# Substitutions in a minibinder against a bacterial replication-relaxation protein

The target is a bacterial replication-relaxation protein.

Target sequence: MGNKNKPRILDDDIDLMIRIARHGFVDMDYIQLFVYKGRKTRTIKERLKQLALHDYLIVERTFIPANHTASFRTGYKIVTLGKRGLQYMEDMGYEAKDNTKAFLNYSPYYMYHQVQVATVCDILQQAYEQGVSNWYVDEILNEREAYLEKASNRPDAVLIFKHKDRTKTSAVLVYLEMERSYPKQERLERKIRAYNRLVNEELYANTLSLTVIDHRVLFVSKVRNDRQLLTRKIQEYKGKIDFNLLVAGYEDVTKDPLNDIYEMPLHVEETYKLMGQLP

Starting binder sequence: GLTPEEIYQLSQRMLIKEMKKLMFAVHLSVLKKLLREKGKSEEEVEKIAEEFAEGFKKKAKEVEAIPDIEVDEFDDIMFKWFRDFLKSVL

A model of the two together, with the target as the first chain:
């Protein structure tokens, strides 16, 4: 049986599949931000249906936390590659994890968390590439690539910022912590101590052969009350913090990533730029 | 008025209540699909689905009783239980 009715694959469809291959899965918000720019939501949904019908994509319905209530939203869609999409990426020389059975391997809550991580990373990379800054995102290490067994530390991602002036070889590392639930004081303190060790022993600098001039741990969350609680818990921590600790709202990062939207719990009178001078 | 920590804890308990209902529906659907793909009869599928429902209810009650349990922790524990259940019946 031939490939009767197989859709013509457009450049934007290829971009989408490459991004899914990189991140494993994405959602409608991600797709609207990065792929089918300028297209109406209805047009995007119809295109996704066509690609899913022909097994380039798999679209699954699930649930996510609602923004402002202690509730969940149903009708949320996660998108991954179907079997034809996987073959298409392989034929183009891209490595892609087979997530055709994602619901067997990942809870819906975990998948949503990973989409948030992907969105923040790609927003920052795009913003610094397009915006006026001396810095750009050279590389993003995902959770798997960022894990260092020696440190027992697992950031959600690591963004490696480098200076656009190629005569400068120094890097700034931004460690992303996408928060779904704020840890109790004891767990937060363990995380701070793990980052202190990571920084003081220069584990990423040595592993990646980088000259690292600063380490910034960025906590991102959607809920203002959760951010306020995190800030208070950091302020109550009595130990050393050997890195720059930043907190930002998810919506602020996705909408205005280059602006003064980043708070430092230990320097609360001002907000800062992610790559700006910090006290 | 409630403190920010009290608001957080209340929201976590409410989220767990809602997640439990949605999680049951999603995991049951995945379970049945996998059983049918393995060639189980509809009689076998329904028997195993009843075992899942009973086990899920018991496990969820146990996990909900953990002091100051958060929705993230509930999700992780219940998903691990679900994977273990799948291994036992597939």
């Amino acid at each position: 049986m031939g490939n009767k009715n197989k859709p013509r694959i457009l450049d934007d469809d290829i971009d989408l599949m490459i991004r899914i291959a990189r991140h494993g899965f994405v959602d409608m918000d991600y797709i609207q931000l990065f792929v089918y720019k300028g297209r109406k939501t209805r047009t995007i949904k119809e295109r996704l249906k066509q690609l899913a019908l022909h097994d380039y994509l798999i679209v699954e319905r699930t649930f996510i936390p609602a923004n402002h209530t202690a509730s969940f939203r149903t009708g949320y869609k996660i998108v991954t590659l179907g079997k034809r999409g996987l073959q298409y990426m392989e034929d183009m020389g891209y490595e892609a994890k087979d997530n055709t059975k994602a619901f067997l391997n990942y809870s819906p809550y975990y998948m949503y968390h990973q989409v948030q991580v992907a969105t923040v990373c790609d927003i920052l990379q795009q913003a610094y590439e397009q915006g006026v800054s001396n810095w750009y995102v050279d590389e993003i290490l995902n959770e798997r690539e960022a894990y260092l067994e020696k440190a027992s530390n697992r950031p959600d991602a690591v963004l490696i910022f480098k200076h656009k002036d190629r005569t400068k070889t120094s890097a700034v590392l931004v460690y992303l912590e996408m928060e779904r639930s704020y840890p109790k004081q004891e767990r937060l303190e363990r995380k701070i101590r793990a980052y202190n060790r990571l920084v003081n022993e220069e584990l990423y600098a040595n592993t990646l052969s980088l000259t690292v001039i600063d380490h910034r741990v960025l906590f991102v969350s959607k809920v203002r009350n959760d951010r306020q609680l995190l800030t208070r818990k950091i302020q109550e921590y009595k130990g050393k913090i050997d890195f720059n600790l930043l907190v930002a709202g998810y919506e602020d990062v996705t909408k205005d990533p280059l602006n003064d939207i980043y708070e430092m719990p230990l320097h609360v009178e001002e907000t800062y730029k992610l790559m700006g001078q910090l006290p | 008025g409630l403190t920010p920590e009290e608001i957080y804890q209340l929201s976590q308990r409410m989220l767990i209540k809602e997640m439990k209902k949605l999680m049951f529906a999603v995991h049951l659907s995945v379970l049945k699909k996998l059983l049918r793909e393995k060639g189980k009869s509809e009689e076998e599928v329904e028997k195993i689905a009843e075992e899942f429902a009973e086990g899920f209810k018991k496990k969820a009650k146990e996990v909900e009783a953990i002091p100051d349990i958060e929705v993230d922790e509930f999700d992780d524990i219940m998903f691990k239980w679900f994977r273990d259940f799948l291994k036992s019946v597939l």

All structures and binding effects described here are computed, not measured.

## Mutant 1: E5Y/Q12E

Would E5Y/Q12E outcompete the template (the best design so far, initially the starting binder)?

Result: No, it is predicted to lose heavily. In the binder's first helix, Tyr5 settles against target Tyr182, whereas Glu5 lay near target Leu229 and Lys233. Position 12 still only grazes target Ser181. The helix loses hydrophobic contacts with target Asn225 and Ala70, which may contribute.

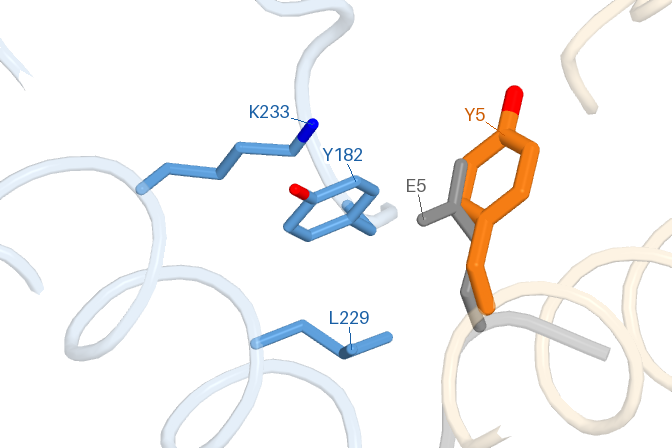
E5Y beside target Tyr182, Leu229 and Lys233, with the old side chain gray, the new one orange and target residues blue. Dashes in these pictures mark polar contacts in a single prediction; the text goes by what most predictions agree on, which may be fewer bonds.

## Mutant 2: K33R

How should K33R rank against the template?

Result: About level in predicted binding. Lys33, in the first helix, has no stable partner, while Arg33 forms a salt bridge with target Glu60. Exposed charge pairs often add little because water competes for them. The template keeps Lys33.

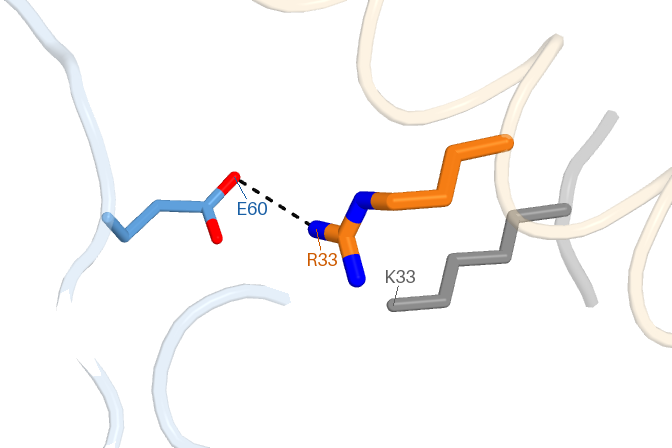
K33R with target Glu60.

## Mutant 3: D75N

Is D75N a weaker or stronger partner?

Result: Weaker, the prediction suggests. Like Asp75, Asn75 in the third helix hydrogen-bonds to target Ser107 and rests against Tyr109, although binder Glu73 loses its salt bridge to target Arg187. The charge may matter, since a carboxylate generally accepts stronger hydrogen bonds than an amide.

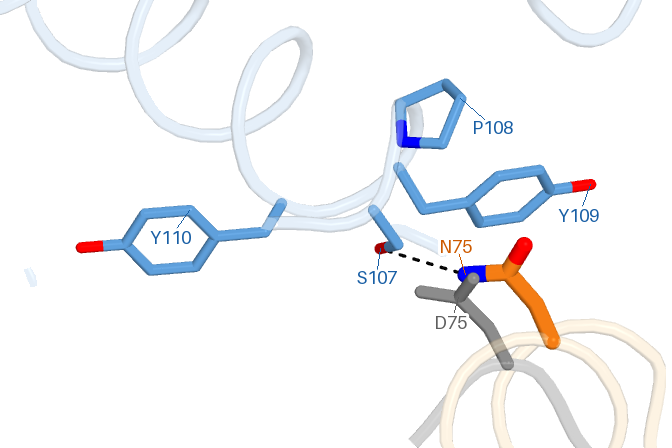
D75N with target Ser107, Pro108, Tyr109 and Tyr110.

## Mutant 4: Y8E/M19V

What does Y8E/M19V do to complex formation?

Result: It is predicted to disfavor it. Tyr8 lies among target Ser181, Tyr182, Asp226 and Leu229 and hydrogen-bonds to the Tyr182 backbone. Glu8 pairs with target Lys233 but loses that bond and some packing. The shorter Val19 misses target Phe72 and Tyr109, which Met19 reaches, and the binder shifts. Either loss could be responsible.

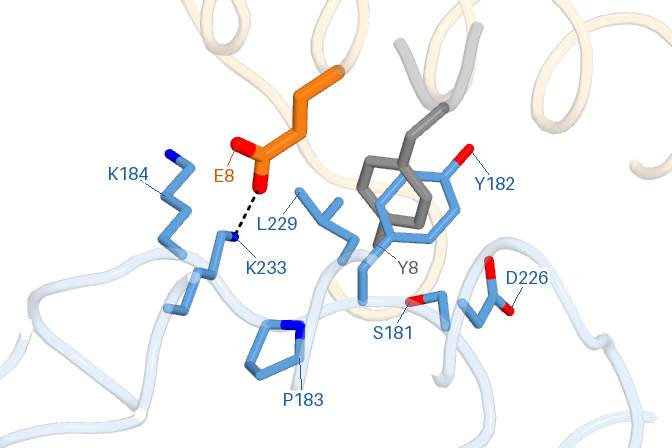
Y8E with target residues including Tyr182, Asp226, Leu229 and Lys233.

## Mutant 5: Q12D

Does Q12D weaken binding?

Result: Yes, in the model it does. Both residues merely skim target Ser181, and Asp12 also brushes Tyr182. The cost may be indirect: aspartate is a poor helix former, and binder Pro4 and Tyr8 lose their hydrogen bonds to target Asn225 and Tyr182, respectively.

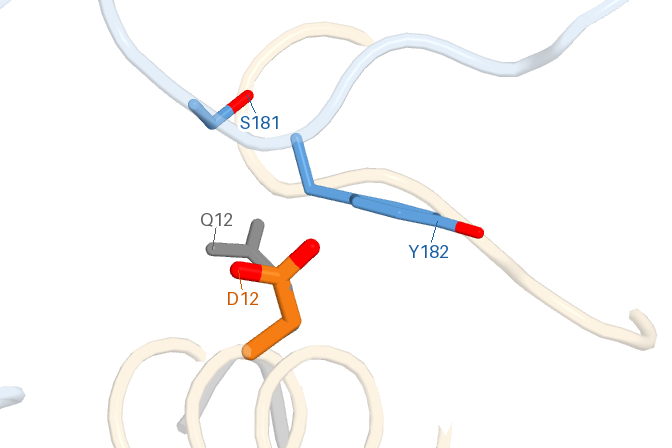
Q12D with target Ser181 and Tyr182.

## Mutant 6: E70N/D75W

Can E70N/D75W out-bind the template?

Result: No, it is expected to fall short. Loop position 70 stays peripheral. Trp75 leans on target Tyr106 and Ser107 but gives up the Ser107 hydrogen bond and Tyr109 contact. Bulk seems a poor replacement for aspartate, though its effect is not isolated.

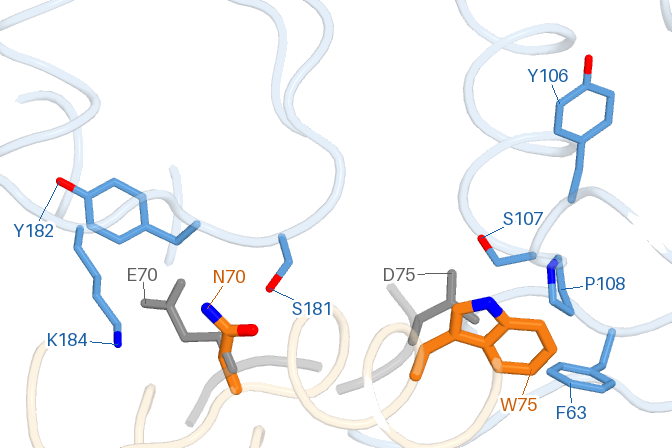
D75W and E70N with target residues including Tyr106, Ser107, Ser181 and Lys184.

## Mutant 7: E70G

Would E70G outcompete the template?

Result: Plausibly not; they are predicted to be evenly matched. Glu70 only brushes the target around Ser181 and Lys184, and Gly70 makes no lasting contact. The bridge from binder Glu73 to target Arg187 also disappears, so both seem dispensable. The template is unchanged.

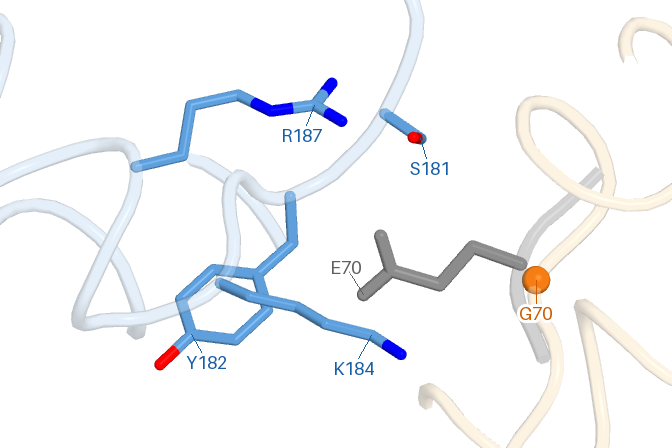
E70G with target Ser181, Tyr182, Lys184 and Arg187.

## Mutant 8: L15V/F79Y

Where should L15V/F79Y rank?

Result: Below the template in predicted binding. In the third helix, Tyr79 keeps the packing of Phe79 against target Asn105, Tyr106 and Ser107, and adds hydrogen bonds to the nearby backbone. Val15 trades the leucine's contacts with target Ala70, Ser71 and Phe72 for Asn67. Binder Glu18 and Met19 also leave target Phe72, perhaps offsetting the new bonds.

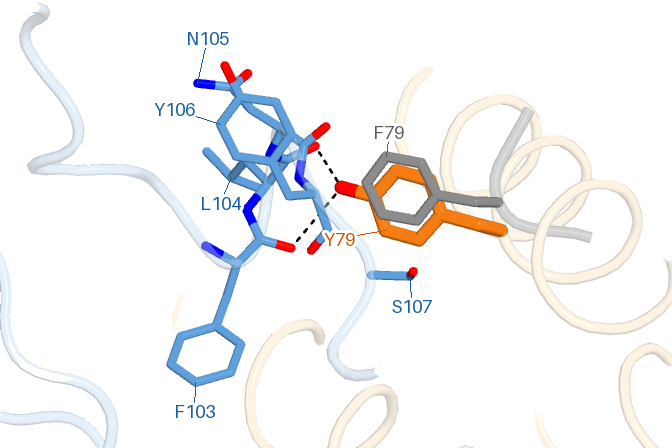
F79Y with target Phe103 through Ser107.

## Mutant 9: V71R

Does V71R make a weaker or stronger partner?

Result: Weaker, by prediction. Val71, in the third helix, sits against target Tyr109. Arg71 instead touches target Ser181 and hydrogen-bonds to the Arg180 backbone, while the first helix loses contact with target Ala70 and Ser71. A compact hydrophobic residue seems to suit this site better.

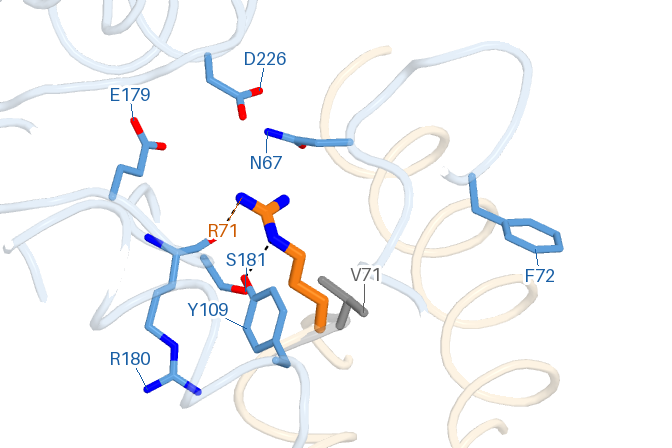
V71R with target residues including Tyr109, Arg180 and Ser181.

## Mutant 10: S11T/F79A

How does S11T/F79A affect complex formation?

Result: Complex formation is predicted to be disfavored. Thr11, like Ser11, hardly meets target Ala70. Ala79 cannot cover target Asn105, Tyr106 and Ser107 as phenylalanine does, making the missing ring the likelier cause.

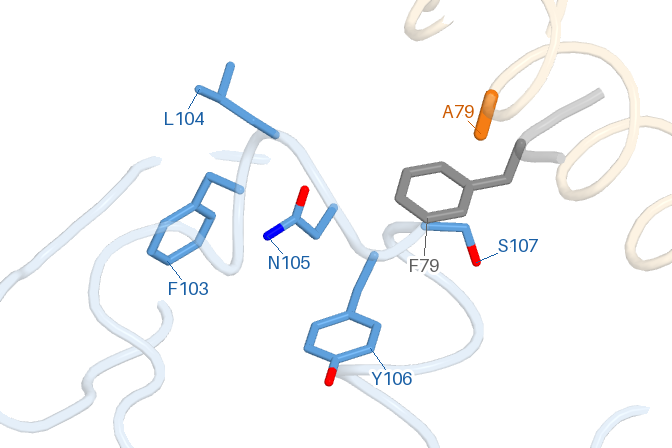
F79A with target Phe103 through Ser107.

## Mutant 11: L22I/F79Y

Does L22I/F79Y weaken binding?

Result: Yes, greatly, according to the prediction. Ile22 keeps the leucine's contacts with target Phe63 and Phe72 but loses Thr74. Tyr79 again adds hydrogen bonds to the target backbone around Asn105. These modest contact changes do not explain so large a drop.

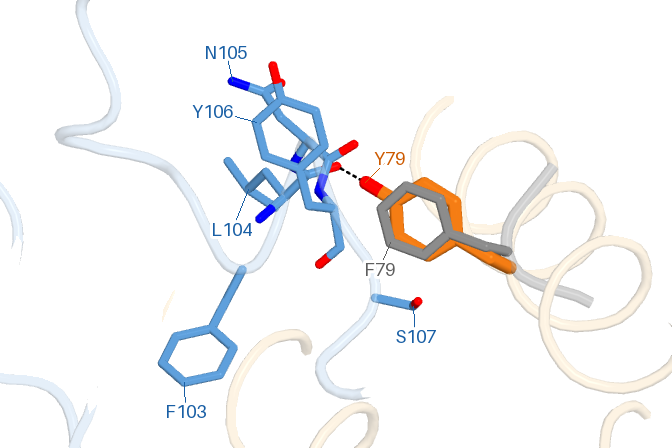
F79Y with target Phe103 through Ser107.

## Mutant 12: L15Q

Can L15Q out-bind the template?

Result: No, the prediction is roughly a tie. Gln15 keeps target Phe72 and exchanges Ala70 and Ser71 for packing and a backbone hydrogen bond at Thr69. The site apparently tolerates a long polar side chain. Leu15 stays in the template.

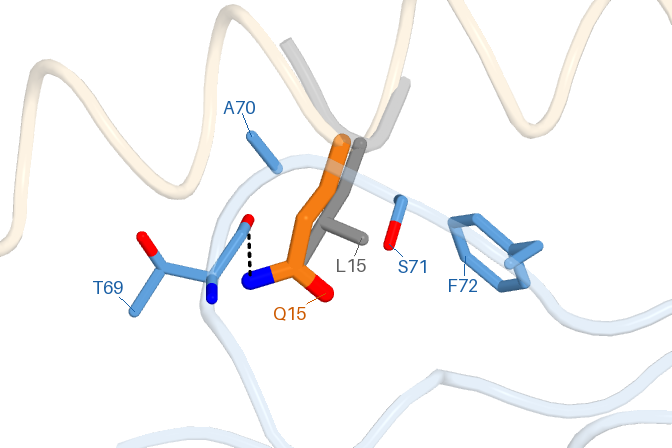
L15Q with target Thr69, Ala70, Ser71 and Phe72.

## Mutant 13: M14D/F79Y

Would M14D/F79Y outcompete the template?

Result: No, it is predicted to lose. The short, charged Asp14 scarcely reaches target Ala70, which Met14 lies against. Tyr79 once more hydrogen-bonds to the target backbone. Every mutant carrying it has fared worse, but always with a second substitution, so its own effect is unresolved.

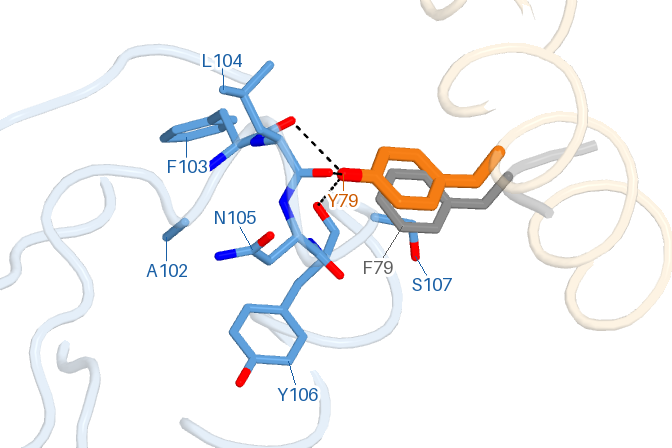
F79Y with target Ala102 through Ser107.

## Mutant 14: R83Q

How should R83Q rank against the template?

Result: Above it in predicted binding. Arg83, in the third helix, only grazes target Leu104, whereas Gln83 hydrogen-bonds to its backbone. The shorter, neutral amide probably fits this edge better. R83Q joins the template.

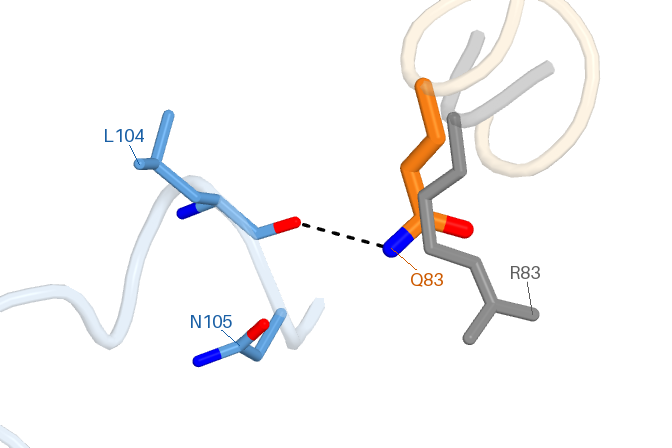
R83Q with target Leu104 and Asn105.

## Mutant 15: D75N

With Gln83 present, is D75N a weaker or stronger partner?

Result: Much weaker, the model indicates. Asn75 still touches target Tyr109 but now loses the Ser107 hydrogen bond, and binder Leu15 leaves target Ala70, Ser71 and Phe72. Together with mutant 3, this suggests that the carboxylate itself matters.

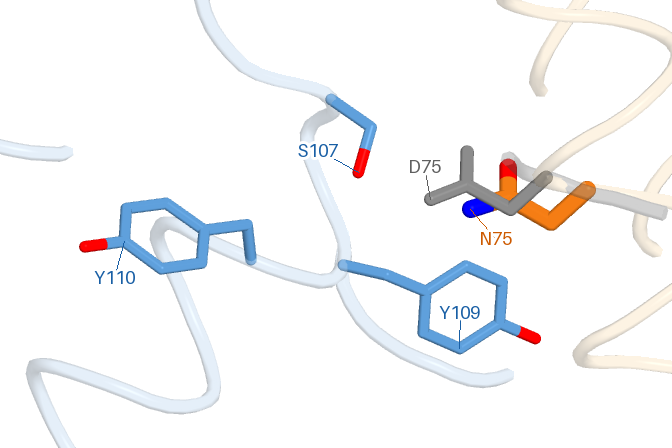
D75N with target Ser107, Tyr109 and Tyr110.

## Mutant 16: L15M/D75A

What does L15M/D75A do to complex formation?

Result: It is predicted to disfavor it strongly. Met15 keeps target Phe72 and swaps Ala70 and Ser71 for Pro65. Ala75 cannot hydrogen-bond to target Ser107 and hardly reaches Tyr109. Given the D75N results, losing the aspartate is the likelier cause.

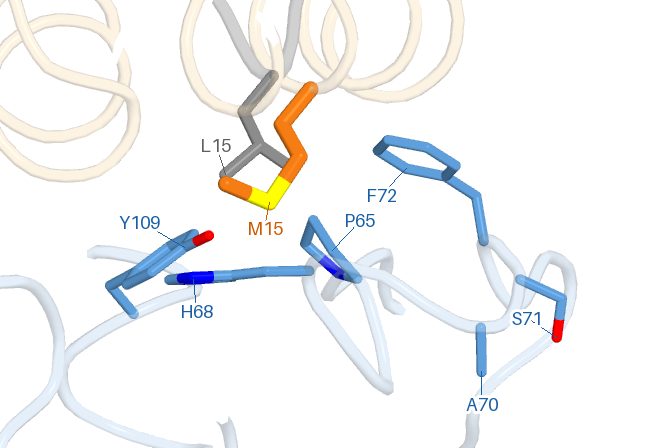
L15M with target residues including Pro65, Ala70, Ser71 and Phe72.

## Mutant 17: P4L/L22D

Does P4L/L22D weaken binding?

Result: No, it is predicted to strengthen it. Leu4 keeps the proline's backbone hydrogen bond to target Asn225 and adds packing against Gln228, Leu229 and Arg232. Asp22 stays beside target Phe63, trades Thr74 for Ser71, and hydrogen-bonds to the Phe72 backbone instead of packing against that residue. Binder Ala25 now meets target Phe72, while binder Leu15 leaves it. Either substitution could supply the gain, and both are kept.

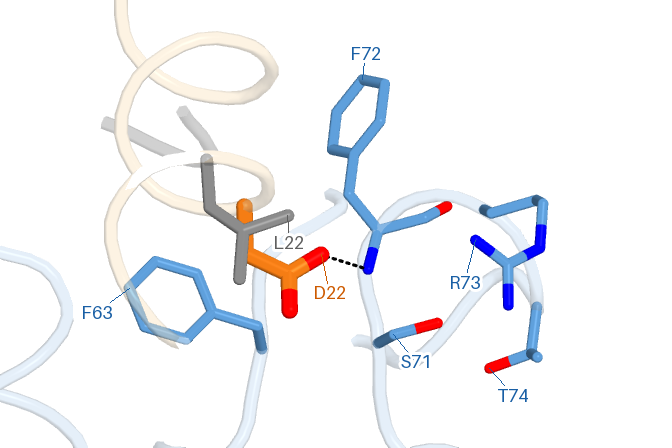
L22D with target Phe63, Ser71, Phe72, Arg73 and Thr74.

## The final design

The best design, P4L/L22D/R83Q, is predicted to bind far better than the starting binder, with a confidently modelled interface.

Final sequence: GLTLEEIYQLSQRMLIKEMKKDMFAVHLSVLKKLLREKGKSEEEVEKIAEEFAEGFKKKAKEVEAIPDIEVDEFDDIMFKWFQDFLKSVL

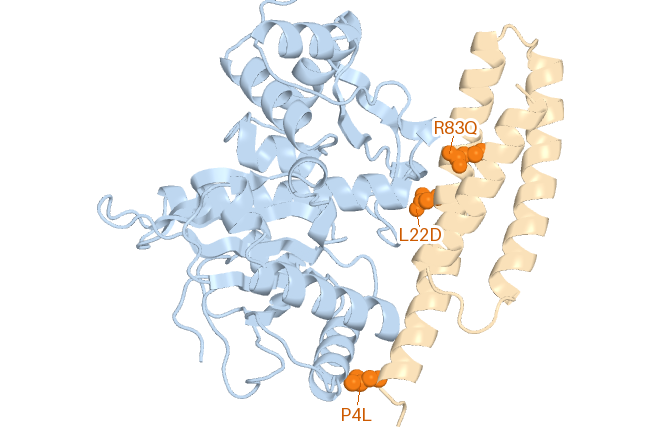
The final complex, with the target pale blue, the binder pale orange and side chains that differ from the start as orange spheres.

## What does this target want from a binder?

In the third helix, the predictions favor Asp75 at target Ser107, compact hydrophobic Val71 against target Tyr109, and Gln83 at the backbone of target Leu104. Single substitutions support each. Keeping the ring of Phe79 over target Asn105 to Ser107 also looks favorable.

In the first helix, they favor hydrophobic Leu4 and aromatic Tyr8 near target Leu229, long nonpolar Met19 against target Tyr109, and Asp22 accepting a hydrogen bond from the backbone of target Phe72. These preferences rest on paired substitutions and are less certain. Binder positions 15, 33 and 70 tolerate some change.

The predictions argue against removing the charge at binder position 75, placing arginine at 71 or aspartate at 12, and probably shrinking 8, 19 or 79. They also caution against trading established packing for a new salt bridge or hydrogen bond, since an added polar contact often brings no computed gain.